# Nanobody replacements at the strand and helix face of PqqD

The nanobody covered a surface of Coenzyme PQQ synthesis protein D (PqqD), from Clostridia, where an exposed strand and its flanking loops lie beside helices. All structures were models, and each verdict on binding came from computation rather than measurement.

Target sequence: MKLKKEFLCHTTDQEAMLVPTGRAGFAGLVRGNKTLGIILNLLEKETTEAEIIAAMKARFDAPEEVLARDVRTALQNLRDVGALAE

Starting nanobody: QVQLQESGGGLVMTGGSLRLSCAVSGRTLSDYAMAWFRQAPGKEREFVSGMLWSSGSTYSADSVKDRFTISRDKTKNTVYLQMNSLKPEDTAVYYCAAQRYEGMVVFGLPKKYAYWGQGTQVTVSS

A model of the two together, with the target as the first chain:
Amino acid sequence: MKLKKEFLCHTTDQEAMLVPTGRAGFAGLVRGNKTLGIILNLLEKETTEAEIIAAMKARFDAPEEVLARDVRTALQNLRDVGALAE
Amino acid sequence: QVQLQESGGGLVMTGGSLRLSCAVSGRTLSDYAMAWFRQAPGKEREFVSGMLWSSGSTYSADSVKDRFTISRDKTKNTVYLQMNSLKPEDTAVYYCAAQRYEGMVVFGLPKKYAYWGQGTQVTVSS
């Protein structure tokens, strides 16, 4: 899975945004914190849910179950707006 | 539980202005994103404008971003939509909506919002 090219990713140390272009078929915005930003950066290249969870475990001292749920929620939101190429 | 009550709709001429209000009751809104949606006859509900309650950060659809402004008054627990330069295509029922979020918000998808008002009619005549 990776981000579709019709979506523009903007990230900082504190927040992230995913902005649809006119060809994206979505009229809205995805906005989030640093965690979303890390997930979006990993999705710039082909990757898997398992690889994303592993990268999150390397960055955060949280239970794997919490990180896995947060990743799954973020990925489902990205699917719902049509931002994932799978 | 969050309850939403819209007001301020009505009939207005092309080029006119209206200000919609959404009174919010129930819980503290610190972890909520607020939005206005609209639905014209025979069309799907579409996103108009939204904001994060705590920070006041806003986002508006391209079709209205130069004419409509979302705002809030924390002391009155109220969200507003200032609509300027109204056009006949702005004619719709306008809904206030709220979603609780943690770390991520999706503006623009009605299914993400758990709470809705009953709507207020805006009619823009030629």

Residues are numbered sequentially along each chain, without an antibody numbering scheme. The binder's CDR3 ran along the target strand, with V105 and F107 making backbone hydrogen bonds to target R31 and L29. Binder M104 reached between strand and helices, while K111 and K112 met the target's D80. From CDR2, L52 lay against target R31 and Y59 against G28 and L29.

Each step was compared with the incumbent, the best design up to that point, beginning with the starting nanobody.

## Step 1: T58E

T58E, in CDR2, was predicted to be harmless. Neither threonine nor glutamate kept any lasting contact with the target, so the added charge apparently had little to act on. The incumbent stayed.

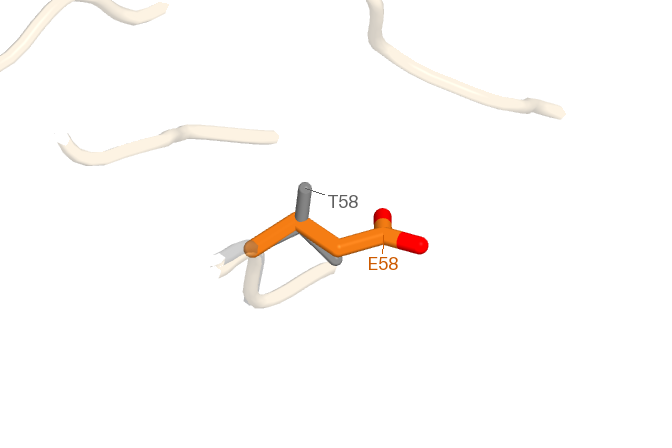
T58E, with the old side chain gray and the new one orange; target residues, blue in close-ups, are too distant to appear here. Dashes in these pictures mark polar contacts in a single prediction; the discussion ignores those that don't recur across predictions.

## Step 2: Y59L

With Y59L, computed binding fell sharply, and the replacement was dropped. Leucine still touched target G28 and L29 but could not make tyrosine's hydrogen bond to the G28 backbone. Binder K112 also lost its close fit against target D80. The missing hydroxyl and ring may both have mattered.

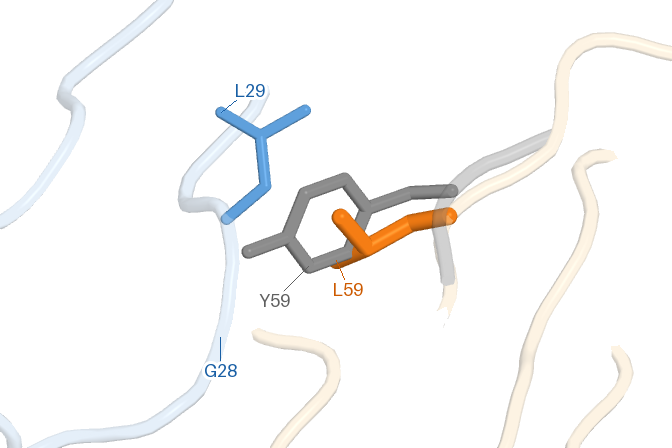
Y59L beside target G28 and L29.

## Step 3: G108L

G108L came out far behind in the prediction and was discarded. This CDR3 glycine had only grazed target F26, A27 and G28, and with leucine the complex could not be modelled reliably. There may be no room for a side chain, or the loop may need glycine's backbone freedom.

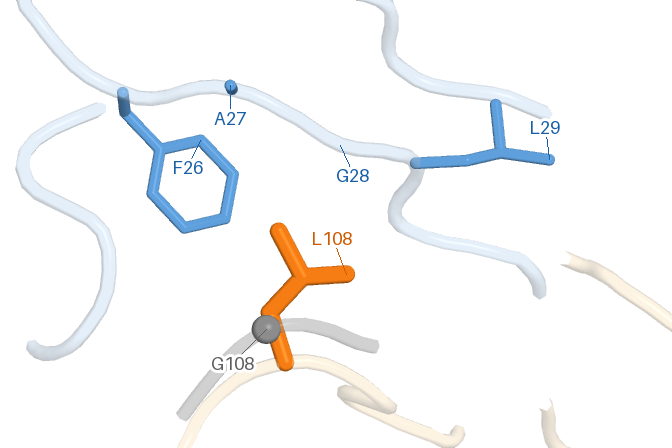
G108L with target F26, A27, G28 and L29.

## Step 4: S57G

S57G left computed binding about level. Serine and glycine both merely brushed target R31, suggesting that the hydroxyl at this CDR2 position contributed little. The incumbent was retained.

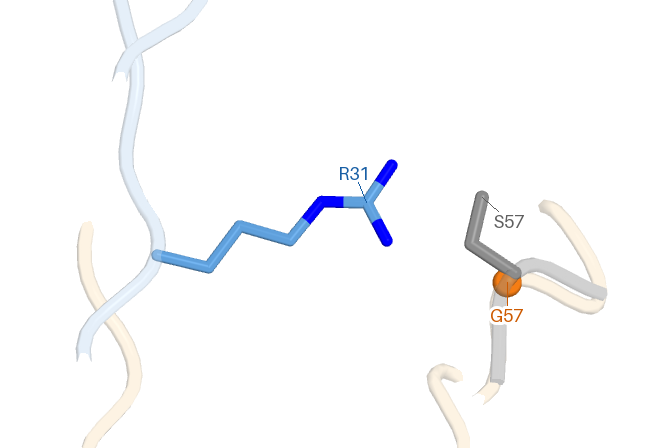
S57G near target R31.

## Step 5: K111R

K111R made no clear difference in the prediction and was not adopted. Arginine kept the positive charge and, like lysine, rested against target D80 in a salt bridge.

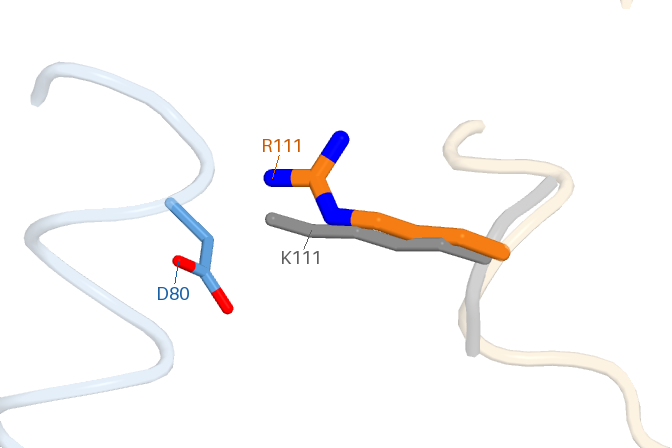
K111R next to target D80.

## Step 6: Y59K

Y59K was predicted to be very harmful, so tyrosine stayed. Lysine still reached target L29 but lost both the contact with G28 and the hydrogen bond to its backbone. A flexible, charged chain was probably a poor substitute for a ring on this uncharged patch.

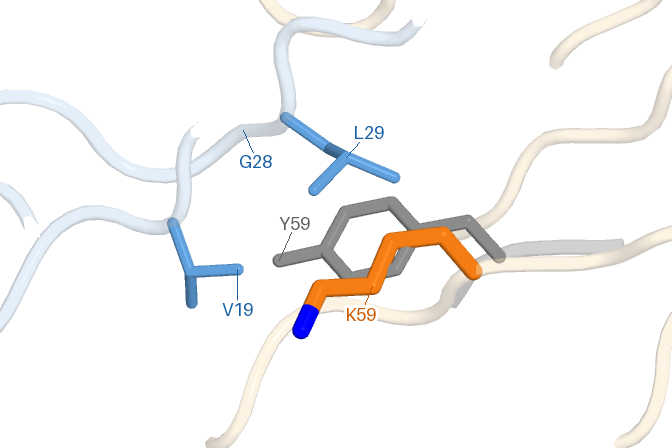
Y59K with target V19, G28 and L29.

## Step 7: F107R

Computed binding went down steeply with F107R, which was rejected. The backbone hydrogen bond and the contact with target L29 both survived, but the new positive charge sat close to target R31. Repulsion, together with a less hydrophobic partner for L29, is a likely explanation.

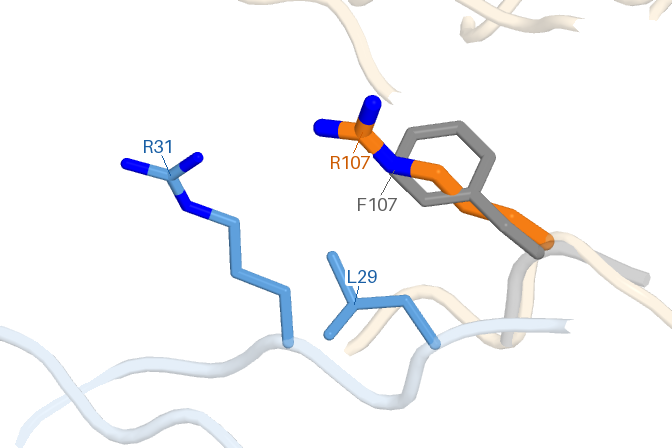
F107R beside target L29 and R31.

## Step 8: V106S

V106S fell far behind in the prediction. Valine had nestled against target V30 and N77, between strand and helix, whereas the serine variant gave no trustworthy bound model. A small polar group presumably filled that space poorly. Valine remained.

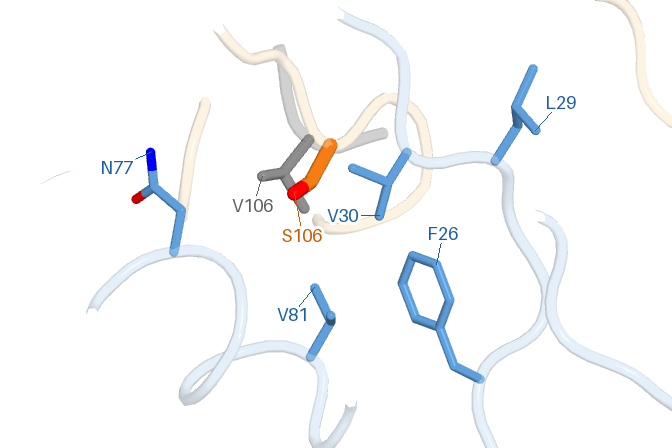
V106S among target F26, L29, V30, N77 and V81.

## Step 9: K111N

K111N was predicted to be harmless. Asparagine gave up the salt bridge to target D80 and found no other stable contact. The bridge therefore looked dispensable, perhaps because binder K112 also paired with D80. The starting nanobody remained the incumbent.

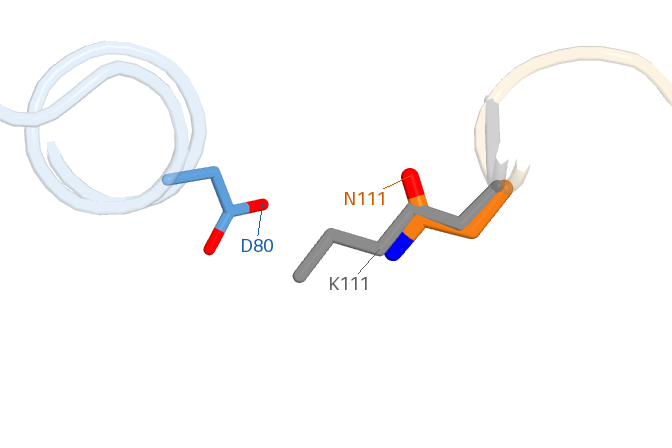
K111N near target D80.

## Step 10: S57G, Y59L and F107I

Together, S57G, Y59L and F107I came out ahead in the prediction and became the incumbent. Isoleucine preserved the backbone hydrogen bond and side-chain contact with target L29. L59 touched G28 and L29 without a hydrogen bond, G57 no longer brushed R31, and binder G103 lost its backbone bond to target N33.

These contacts did not explain the gain. Since S57G alone had been neutral and Y59L harmful, F107I was a plausible source, and β-branched residues do suit strands. It was not tested alone, however.

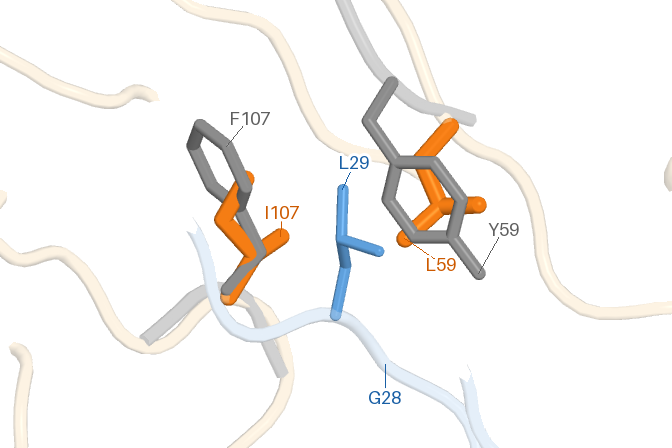
F107I and Y59L with target G28 and L29.

## Step 11: G103N, I107F and L109F

The combination of G103N, I107F and L109F was predicted to be very harmful and was set aside. No dependable complex emerged. Binder G103 had skimmed target R31, G32 and N33, I107 had paired with L29, and L109 had fitted against F26, D80 and V81. Extra bulk may have crowded the loop, but no single replacement could be blamed.

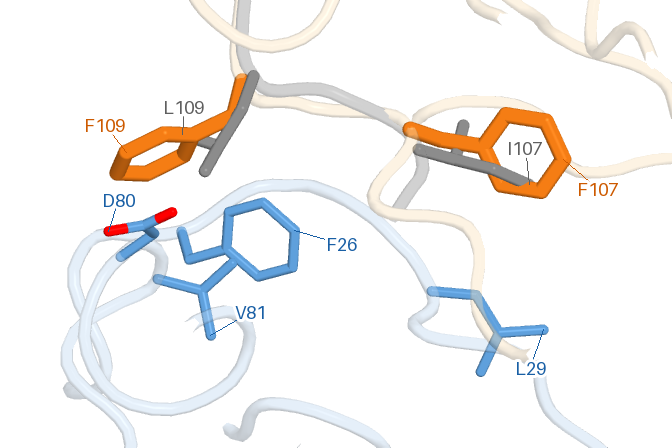
L109F and I107F with target F26, L29, D80 and V81.

## Step 12: L59M, L109Q and K111E

With L59M, L109Q and K111E, computed binding dropped heavily, and the incumbent stood. The binder's placement was too uncertain to read new contacts. Methionine replaced the leucine at target G28 and L29, glutamine put a polar group where L109 had met F26 and V81, and glutamate reversed the charge facing D80. The last two seem chemically unfavorable, though their effects were not separated.

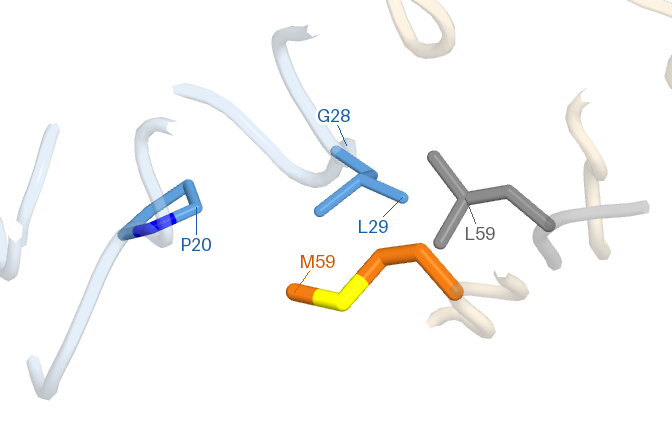
L59M beside target P20, G28 and L29.

## Step 13: I107F, L109I and K112S

I107F, L109I and K112S together finished far behind in the prediction and were not kept. The complex again could not be modelled convincingly. Serine removed the charge and reach with which K112 had engaged target D80 and N77, while isoleucine reshaped the side chain facing F26 and V81. I107F also recreated, here and in step 11, the L59 and F107 pairing that had fared badly in step 2.

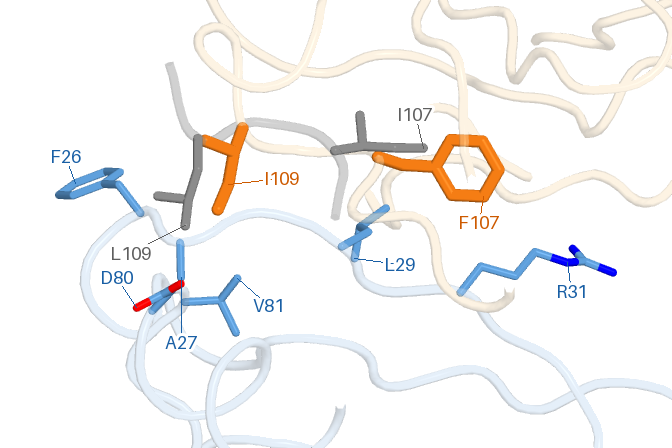
I107F and L109I with target F26, A27, L29, R31, D80 and V81.

## Step 14: L59Y

L59Y was predicted to be helpful and gave a new incumbent, carrying only S57G and F107I relative to the start. Tyrosine lay against target L29, while the binder's framework residue F47 picked up contact with G28. The original hydrogen bond to G28 did not reappear, so tyrosine's advantage over leucine may owe something to the ring's shape.

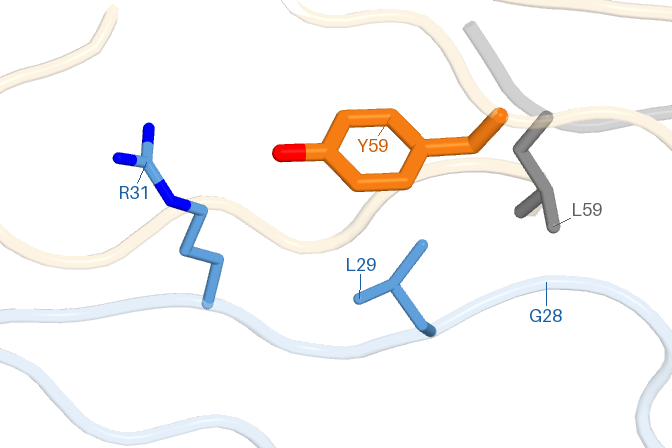
L59Y with target G28, L29 and R31.

## Step 15: L52F, V105T and G108V

Computed binding went far down with L52F, V105T and G108V, and all were discarded. No credible bound arrangement was found. Binder L52 and V105 had both leaned on target R31, and the replacements made one bulkier and the other more polar. G108V added a side chain near target F26 and G28, echoing step 3, but was not isolated.

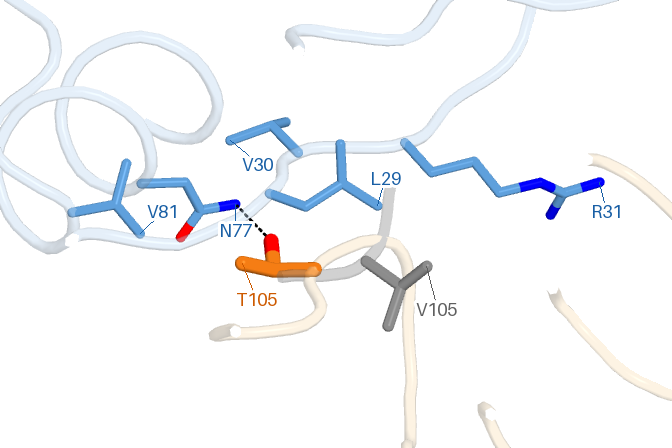
V105T with target L29, V30, R31, N77 and V81.

## Step 16: I107Y

I107Y came out behind in the prediction, so isoleucine stayed. Tyrosine retained the backbone bond and contact with target L29. Binder Y59 regained its contact and hydrogen bond with G28, and G103 its bond with N33, while F47 lost G28. The restored bonds evidently did not compensate, and the site may prefer a compact aliphatic group to a ring.

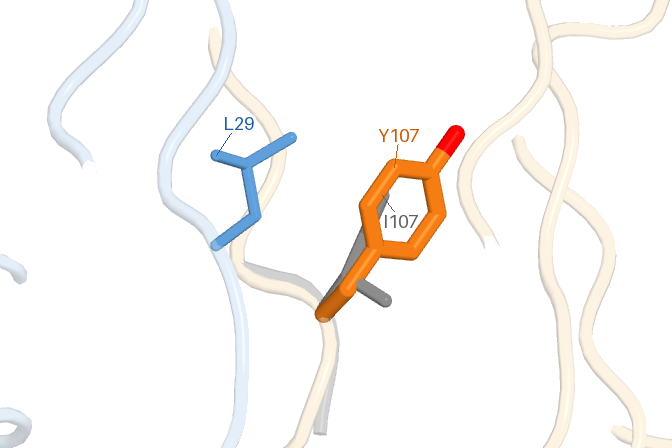
I107Y against target L29.

## Step 17: K112R

K112R was predicted to be harmful and was not carried forward. Arginine kept the hydrogen bond to target N77 and the salt bridge to D80, but no longer sat snugly against D80. Binder K111 lost its D80 contacts too, although step 9 suggested those mattered little. The broader guanidinium group may simply have fitted less well.

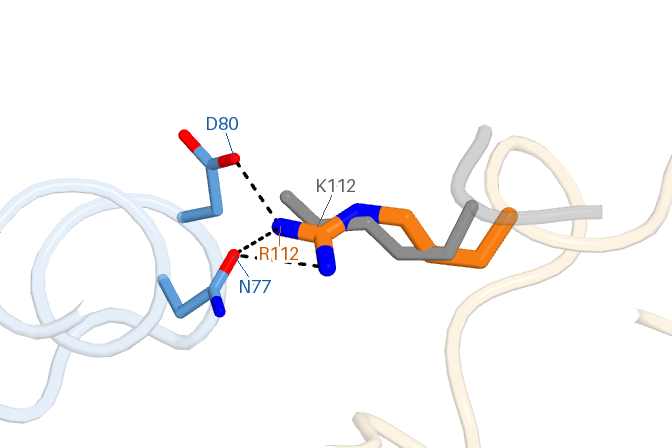
K112R with target N77 and D80.

## Step 18: M104F, V105I and I107S

M104F, V105I and I107S jointly sent computed binding sharply down, leaving the incumbent in place. The bound geometry was unresolved. Binder M104 had occupied a pocket formed by target V30, L36, A74, N77 and L78, which a rigid ring might not fit. V105I added bulk beside R31, and I107S removed hydrophobic cover from L29. Any of these could have contributed.

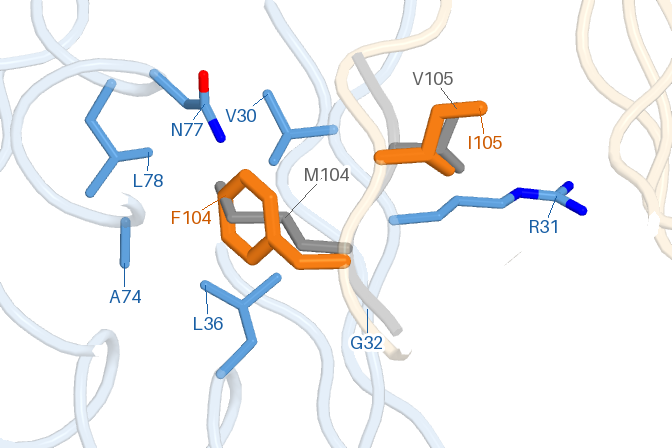
M104F and V105I among target V30, R31, G32, L36, A74, N77 and L78.

## Step 19: G103W

G103W raised computed binding and became the incumbent. Glycine had only skimmed target R31, G32 and N33. Tryptophan made a backbone hydrogen bond to N33 and laid its ring against T35, L36 and D70 on the helices. Elsewhere, binder Y59 regained contact with target G28 and M104 lost V30. Covering previously unused helical surface probably accounted for the gain.

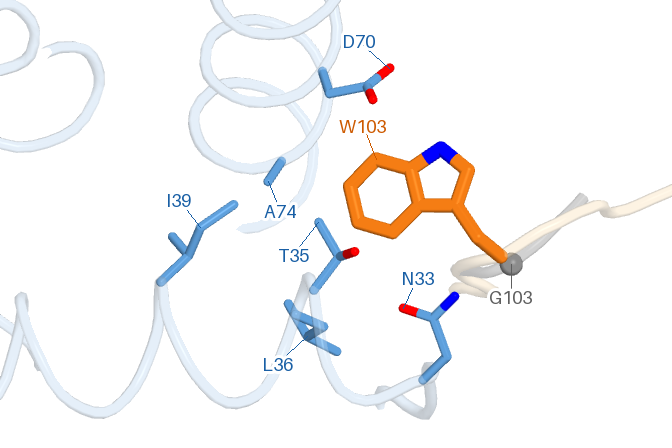
G103W with target N33, T35, L36, I39, D70 and A74.

## The final design

The best design carried S57G, G103W and F107I. It came out far ahead of the start in the prediction, with a confidently modelled interface that included the hydrogen bond from binder Y59 to target G28.

Final nanobody: QVQLQESGGGLVMTGGSLRLSCAVSGRTLSDYAMAWFRQAPGKEREFVSGMLWSSGGTYSADSVKDRFTISRDKTKNTVYLQMNSLKPEDTAVYYCAAQRYEWMVVIGLPKKYAYWGQGTQVTVSS

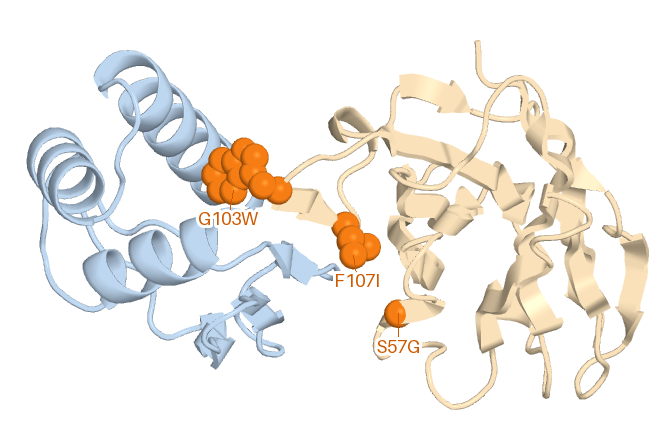
The final complex, with the target pale blue, the binder pale orange and side chains that differ from the start as orange spheres.

## What this target wants from a binder

The predictions favor a CDR3 that pairs its backbone with target L29, R31 and N33 through binder positions 107, 105 and 103. They favor tryptophan at 103 to cover the helices, hydrophobic valine at 106, glycine at 108 and, by inference, compact isoleucine at 107. Binder M104 and L109 made hydrophobic contacts with the helices, and L52 and V105 flanked target R31. These were changed only in combinations, so their individual requirements remain open.

Around that core, the predictions favor tyrosine at binder position 59, facing target G28 and L29, and lysine at 112, facing N77 and D80. Binder positions 57, 58 and 111 tolerated the single replacements tried. The changes to avoid are positive charge at 107 near target R31, tyrosine at 107, a small polar residue at 106, bulk at 108, leucine or lysine at 59, and arginine at 112.